The binding site on this Sphingomonas acyl carrier protein poses a problem of mixed chemistry. Glutamates and aspartates crowd its surface, interspersed with isoleucines, a tryptophan and a few basic residues, so a partner must accommodate charged and nonpolar groups side by side. The binder here is a helical miniprotein of 87 residues. All structures are computed models, and every effect on binding is a prediction drawn from them, not a measurement.

Target sequence: MLDRLGLGGDGDEIEAIEDVERDFHVKIETTTAIEWRTVGDVYNALLLVLPDYVKAQPTTWRRFCRALCQVTGDDPEAVGRDTILIGRPWGVIAGIRRLFGR

Starting binder sequence: SAERERRRALRKKLVPELRAVSKPFLQELAKKGLSSKEVIAAGKEYAKKNPEAKKLFDALGETLEDKFSGPLLNALRHIPFMVARAQ

Co-folded model of the target and the binder:
Amino acid sequence: MLDRLGLGGDGDEIEAIEDVERDFHVKIETTTAIEWRTVGDVYNALLLVLPDYVKAQPTTWRRFCRALCQVTGDDPEAVGRDTILIGRPWGVIAGIRRLFGR
Amino acid sequence: SAERERRRALRKKLVPELRAVSKPFLQELAKKGLSSKEVIAAGKEYAKKNPEAKKLFDALGETLEDKFSGPLLNALRHIPFMVARAQ
């Protein structure tokens, strides 16, 4: 189980959401996104706009993870509901890695 | 591919600057629990009164695939993520 996605929150989260929306042909309501911490939070928001027959498919979670992970290249099969959505914020982990881990 | 990568690079510069310029507005918006329609309306009024922010929202919207209502309104639907990063 992946602890966190490689999203940095510098616009890549917007691209990831657009990839999900394009794949499912829906628009996700983002009015509660300030409270989204995990991949599961985004999935719950997707479920609010999906047709019932899509929600009922056993493959919908996997399809969602594949679309969401396109930006970062994270393994979608390793993603769980509790995976942290913005796992590499600029100025914390990613900045430290650049300075020390070439 | 190359065009997508170019747009991604532009967003990496635009999003932090827009977040910084708009931080007080984004924080106020986060407190209100607004619908998408209300968020868009608030953003339009903010952009009308704040030309620097409008230029950044327009530039951000030009990098996005979905251009339903034009670049400004498309960019405004993503405000909540900017608010989360501003806190």

Each round modifies the best design so far, called the parent, and is compared with it. Residues belong to the binder unless assigned to the target.

## Round 1

Arg77→Lys, in helix 4, ranks lower than the starting design. Arginine forms a salt bridge with target Glu21 and hydrogen bonds to the backbone of target Ile28, while its own backbone bonds to target Thr30. The lysine variant cannot be placed reliably. Since charge is conserved, the reach and hydrogen-bonding capacity of the guanidinium group probably matter. Arg77 stays.

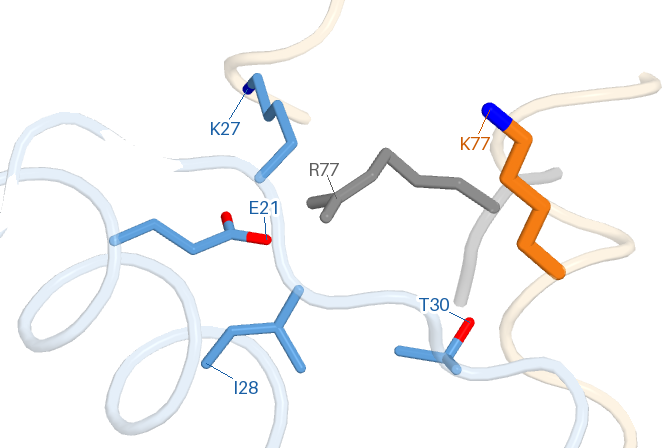
Arg77→Lys near target Glu21, Lys27, Ile28 and Thr30, with the old side chain gray, the new one orange and target residues blue. Throughout, dashed lines are the polar contacts of just the one model drawn; a bond that most other predictions lack is treated as absent in the text.

## Round 2

With the loop change Phe68→Lys, predicted affinity increases. Phenylalanine rests against target Lys27, whereas lysine finds no lasting partner, so the contacts do not explain the gain. A polar residue may simply suit this loop better. The variant becomes the parent.

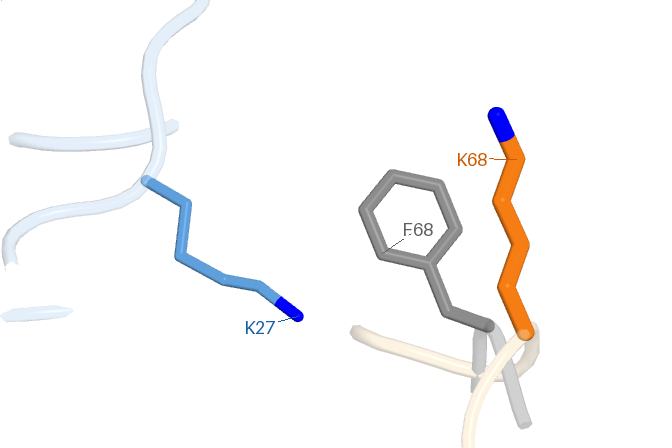
Phe68→Lys beside target Lys27.

## Round 3

Lys12→His (helix 1), Ser36→Gln (helix 2) and His78→Ile (helix 4) together rank far lower. Histidine only grazes target Asp10, which lysine packs against. Glutamine still touches target Thr31 but lacks serine's hydrogen bonds to the backbone there and at Thr32, while position 78 stays on target Ile14. The lost polar contacts may contribute, though no change is isolated. None is kept.

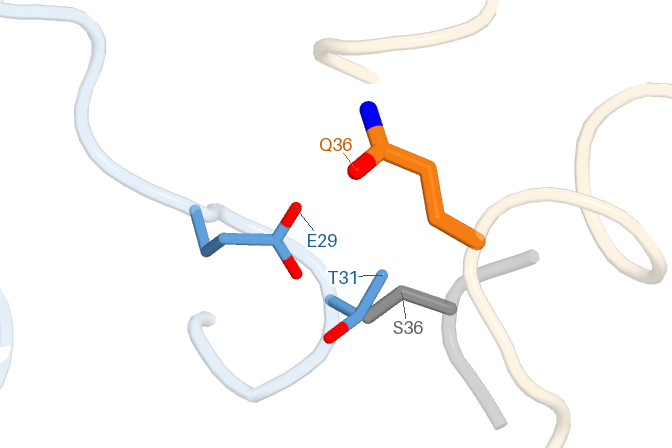
Ser36→Gln near target Glu29 and Thr31, with the parent laid onto the variant's pose.

## Round 4

Val15→Ile, in helix 1, is predicted to be harmful. Valine fits against target Asp10 and Gly11, but isoleucine retains only Asp10. The extra carbon apparently fits less well against this glycine-rich loop, and valine is retained.

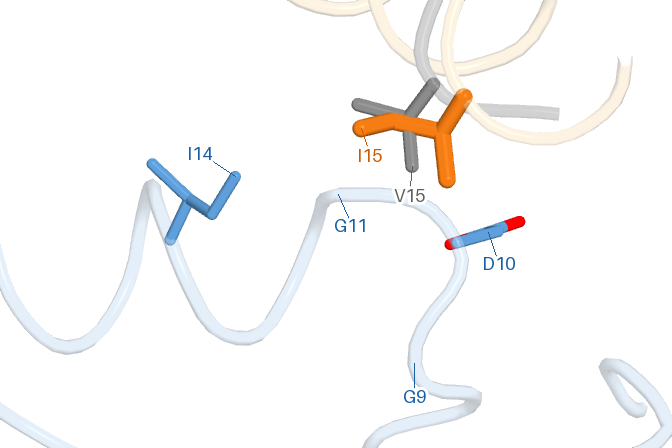
Val15→Ile near target Gly9, Asp10, Gly11 and Ile14.

## Round 5

Combining Ile40→Phe (helix 2), Asp66→Met (loop) and Arg85→Thr (helix 4) leaves the ranking essentially unchanged. Position 40 loses a marginal contact with target Thr30, and position 66 its salt bridge with target Lys27. Position 85 moves from target Gly8 and Gly9 to Ile86. New salt bridges from Lys12 to target Asp10 and Asp12 may offset the losses. The parent stands.

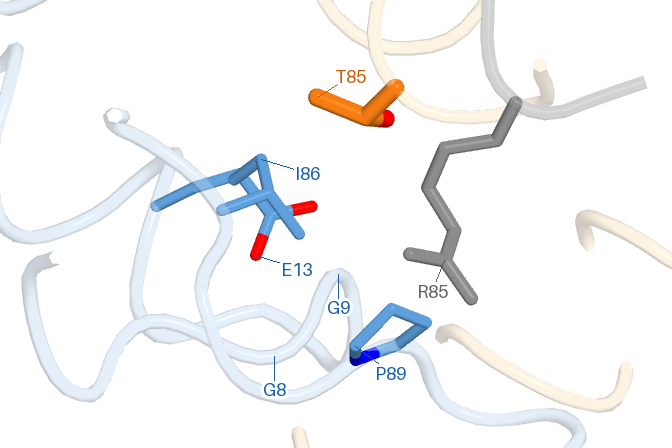
Arg85→Thr near target Gly8, Gly9, Glu13, Ile86 and Pro89.

## Round 6

His78→Tyr, in helix 4, is predicted to stabilize the complex. Both rings pack on target Ile14, and Leu64 loses contact with target Glu18, so the contacts offer no clear cause. The larger ring may cover the nonpolar surface better. Tyr78 is carried forward.

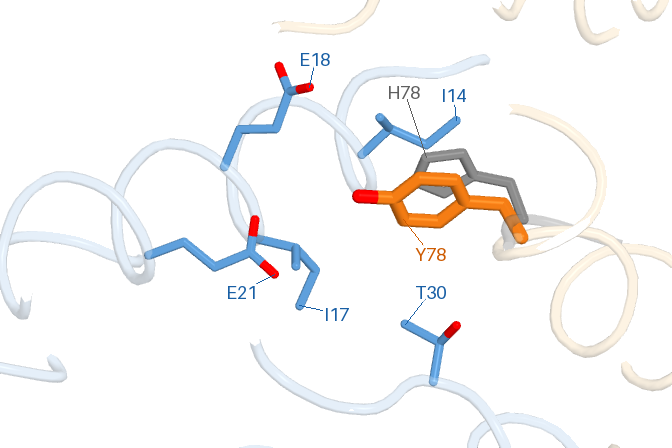
His78→Tyr near target Ile14, Ile17, Glu18, Glu21 and Thr30.

## Round 7

Arg8→Gln and Arg11→Tyr in helix 1, with Glu65→Ser in a loop, are predicted to destabilize the complex greatly. In the parent, Arg8 pairs with target Glu15, Arg11 lies on target Ile14, and Glu65 pairs with target Arg22. No dependable pose emerges for the variant, plausibly because complementary charges are removed at separate points. The set is discarded.

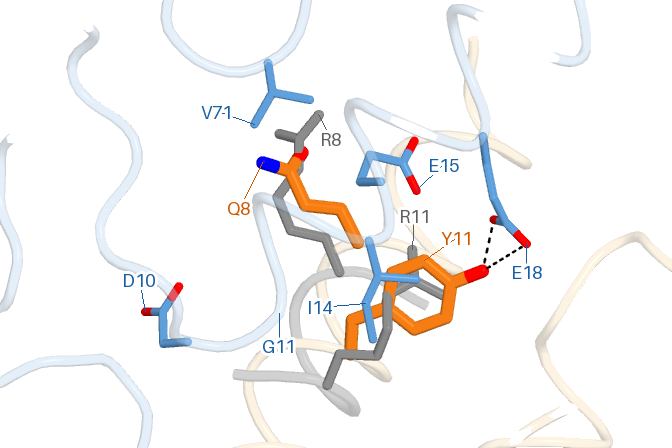
Arg11→Tyr and Arg8→Gln near target Asp10, Ile14, Glu15, Glu18 and Val71.

## Round 8

A variant with Pro16→Lys (helix 1), Asp66→Trp (loop) and Arg77→Trp (helix 4) is expected to be a much weaker binder. Position 16 leaves target Asp10. The tryptophans spread over the target, Trp66 on Glu21 and Lys27, and Trp77 on Ile17 and residues 27 to 30, but the salt bridges from both positions disappear. Broader packing seemingly fails to repay these losses, so the parent remains.

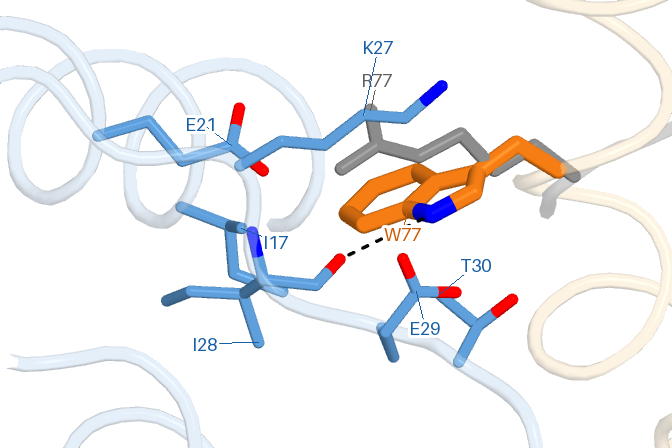
Arg77→Trp near target Ile17, Glu21 and Lys27 through Thr30.

## Round 9

Leu34→Val and Glu65→Thr, both in loops, plus Leu60→Asp in helix 3, rank far below the parent. The variant's placement is uncertain. Leu34 barely reaches target Ile34, but Leu60 packs on target Ile14, where a carboxylate would be a poor substitute. Threonine also cannot reproduce the Glu65 salt bridge with target Arg22. Either loss could matter, and all three changes are dropped.

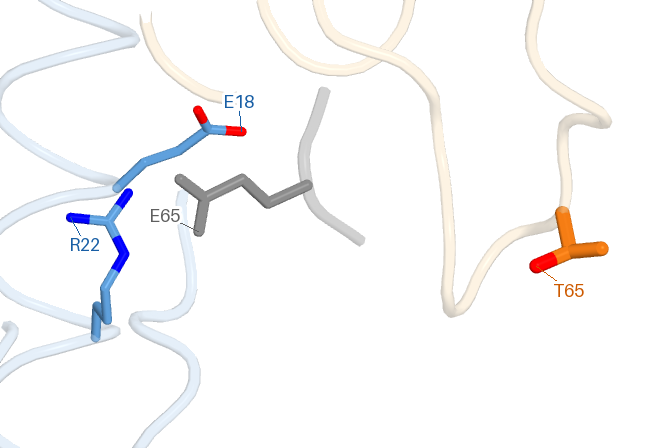
Glu65→Thr near target Glu18 and Arg22, with the variant laid onto the parent's pose.

## Round 10

Predicted affinity decreases with Arg8→Asn in helix 1. Asparagine still touches target Glu15 but cannot form arginine's salt bridge, and a new pairing of Arg11 with target Glu18 does not compensate. This single change suggests that position 8 benefits from a long, positive side chain. Arg8 stays.

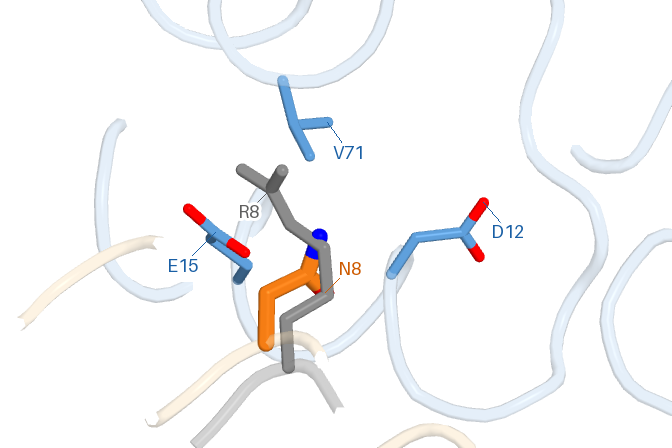
Arg8→Asn near target Asp12, Glu15 and Val71.

## Round 11

Lys12→Arg (helix 1), Ser36→Asp (helix 2) and Arg85→Leu (helix 4) are jointly predicted to be very harmful. Arg12 gains a salt bridge with target Asp10, and Leu85 packs on target Gly9 and Ile86. Asp36, however, loses serine's hydrogen bonds to the backbone of target Thr31 and Ile34, and brings negative charge to an acidic protein. That may outweigh the gains. The parent is kept.

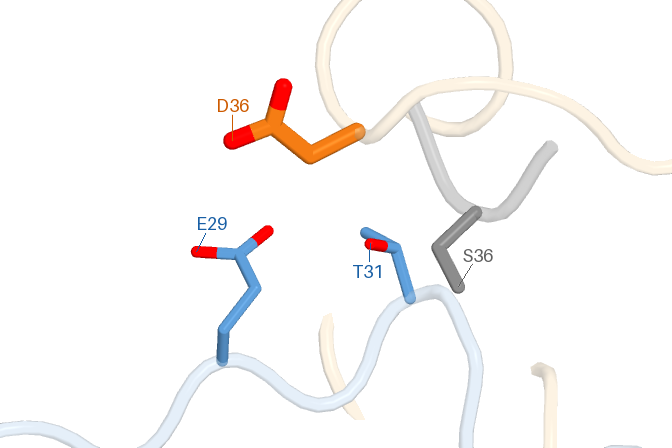
Ser36→Asp near target Glu29 and Thr31, with the parent laid onto the variant's pose.

## Round 12

Arg11→Ala, in helix 1, ranks far lower. Arginine packs on target Ile14, whereas alanine merely brushes target Asp10. Pro16 and Leu60 also lose their contacts with target Asp10 and Ile14, respectively. The long side chain thus appears to help seat the surrounding interface, and it is retained.

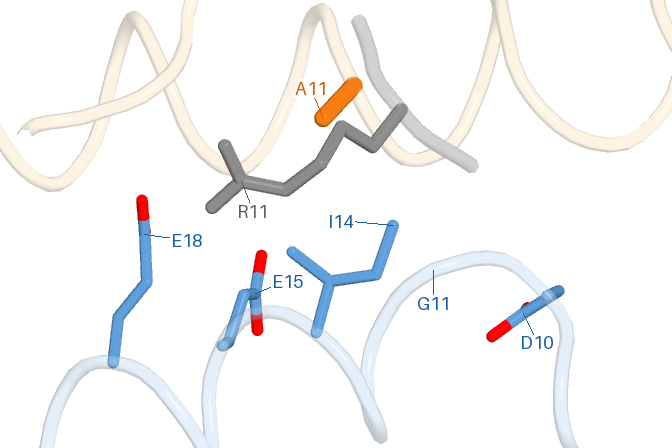
Arg11→Ala near target Asp10, Gly11, Ile14, Glu15 and Glu18.

## Round 13

Leu34→Gln in a loop, with Pro80→Met and Phe81→Leu in helix 4, is expected to give a much stronger binder. Position 34 remains peripheral. Position 80 moves from target Ala33 and Ile34 onto Thr30 and Thr31, while Leu81 keeps phenylalanine's target partners Glu13, Ala33 and Trp36 and adds Ile14. Ser36 loses its hydrogen bonds to the target, but Arg8 reaches target Val71 and Arg11 meets target Glu15.

Flexible aliphatic side chains may fit this patch better, and removing a proline may favor the helix, although the contributions cannot be separated. All three changes enter the parent.

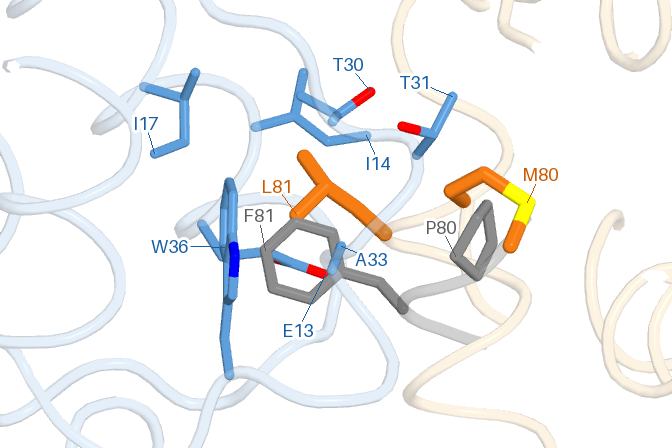
Phe81→Leu and Pro80→Met near target Glu13, Ile14, Thr30, Thr31, Ala33 and Trp36.

## Round 14

With Ala30→Arg (helix 1), Arg85→Asn (helix 4) and Gln87→Glu (terminal loop), predicted affinity decreases sharply. Position 30 hardly touches target Ile34 either way. Asn85 trades packing on target Gly9 and Ile86 for a hydrogen bond to target Glu13, and Glu87 leaves target Ile34. Lost packing and a new carboxylate are possible causes. The changes are not adopted.

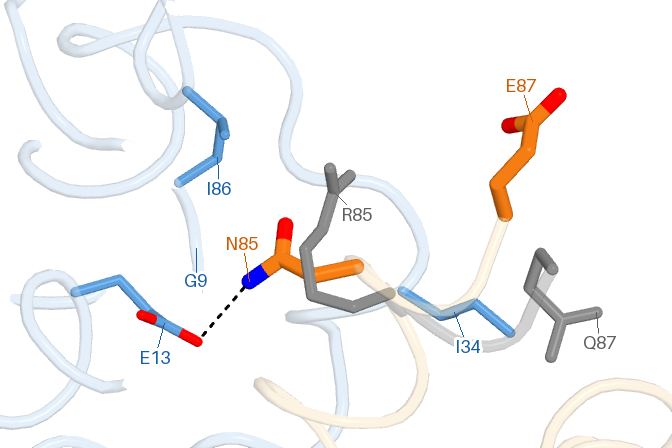
Arg85→Asn and Gln87→Glu near target Gly9, Glu13, Ile34 and Ile86.

## Round 15

Arg4→Lys and Arg8→Asn in helix 1, together with terminal Gln87→Met, rank much lower. Met87 stays on target Ile34, and Lys4 keeps the salt bridge with target Asp19. Positions 4, 8 and 11, however, all lose their salt bridges with target Glu15, which a hydrogen bond from Asn8 seems unable to replace. The result agrees with round 10, and the parent stands.

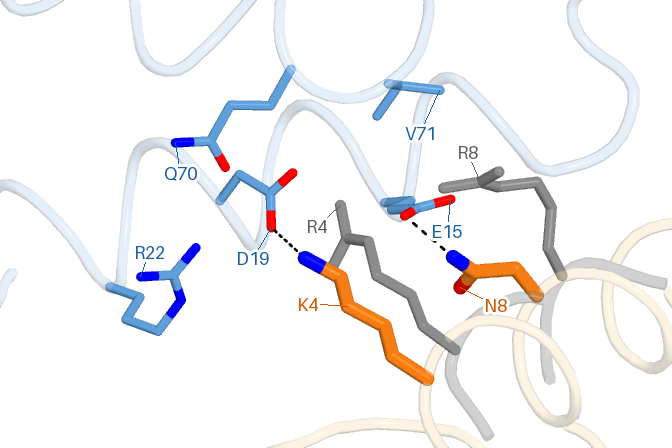
Arg4→Lys and Arg8→Asn near target Glu15, Asp19, Arg22, Gln70 and Val71.

## Round 16

Arg11→Phe and Lys12→Glu in helix 1, with the loop change Leu64→Asp, are predicted to be strongly destabilizing. The variant has no trustworthy pose. It removes the Arg11 salt bridge with target Glu15 and puts carboxylates where Lys12 and Leu64 meet target Asp10 and Glu18. Charge repulsion is a likely contributor, and the set is rejected.

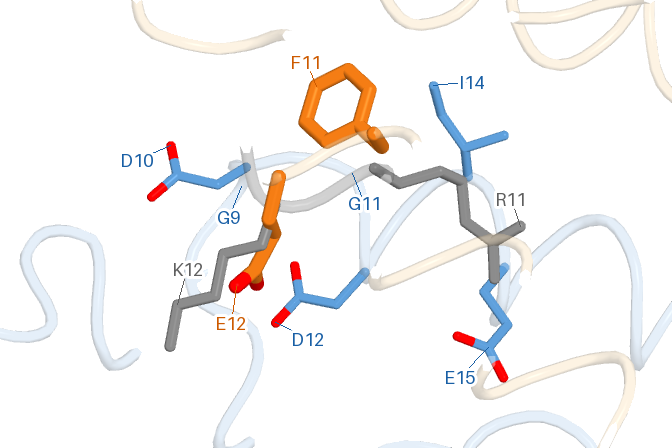
Arg11→Phe and Lys12→Glu near target Asp10, Asp12, Ile14 and Glu15, with the variant laid onto the parent's pose.

## Round 17

Pro16→Glu, in helix 1, is expected to make a far weaker binder. Proline packs on target Asp10, whereas glutamate leaves it and only skims target Trp90. Distant contacts from Arg8, Met80 and Gln87 are also lost. Repulsion from the aspartate or altered helix geometry could be responsible. Proline stays.

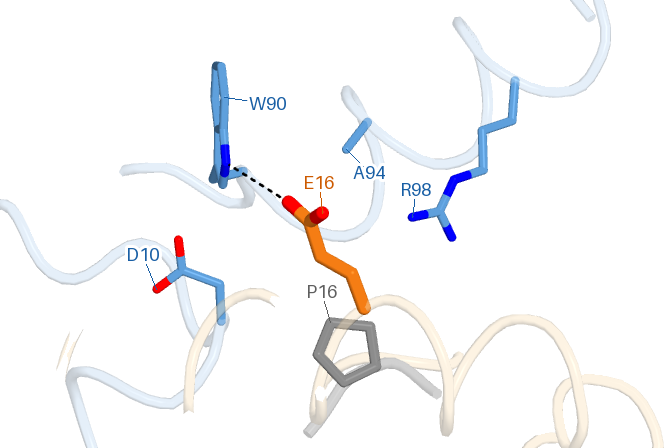
Pro16→Glu near target Asp10, Trp90, Ala94 and Arg98.

## Round 18

Arg19→Met in helix 1, with Ala84→Phe and Arg85→Asn in helix 4, ranks far lower. Met19 exchanges a hydrogen bond to the backbone of target Gly9 for packing on target Ile96. Phe84 presses on target Ile34, and Asn85 leaves target Gly9 and Ile86 for the backbone of Trp36. The whole binder shifts and Val15 loses target Asp10, suggesting that the new contacts cost the original fit. The parent is retained.

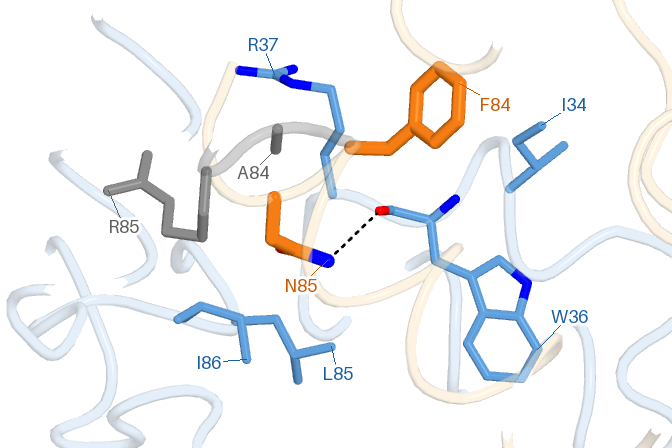
Arg85→Asn and Ala84→Phe near target Ile34, Trp36, Arg37 and Ile86, with the parent laid onto the variant's pose.

## What the target wants

The best design is that of round 13, which carries Leu34→Gln, Phe68→Lys, His78→Tyr, Pro80→Met and Phe81→Leu. It ranks far higher than the start, and its interface is modeled with confidence.

Final binder sequence: SAERERRRALRKKLVPELRAVSKPFLQELAKKGQSSKEVIAAGKEYAKKNPEAKKLFDALGETLEDKKSGPLLNALRYIMLMVARAQ

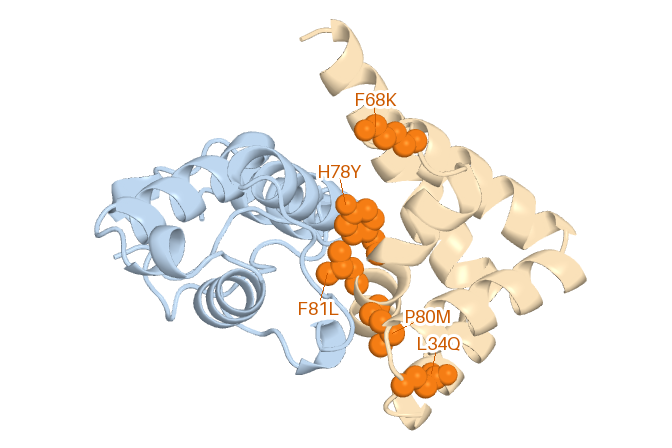
The final complex, with the target pale blue, the binder pale orange and side chains that differ from the start as orange spheres.

The predictions favor arginines at positions 4, 8 and 11 around target Glu15, with single changes supporting the latter two. Compact Val15 and Pro16 suit the target's Asp10 loop, where Arg19 bonds to the backbone. Glu65 and Asp66 complement target Arg22 and Lys27, although Asp66 appears less essential.

In helix 4, the models prefer arginine to lysine at 77. They favor tyrosine at 78, which in the final complex covers target Ile14 and Ile17 and hydrogen bonds to Glu21. Met80 and Leu81, tested only together with Gln34, supply aliphatic packing from target Thr30 to Trp36. In the loop, lysine is preferred to phenylalanine at 68 despite making no steady contact.

The predictions argue against shortening the helix 1 arginines, enlarging Val15, or placing carboxylates opposite target Asp10, Ile14 or Glu18, though the evidence for the last two comes only from combined changes. Nor do they reward added bulk that comes at the expense of existing polar contacts.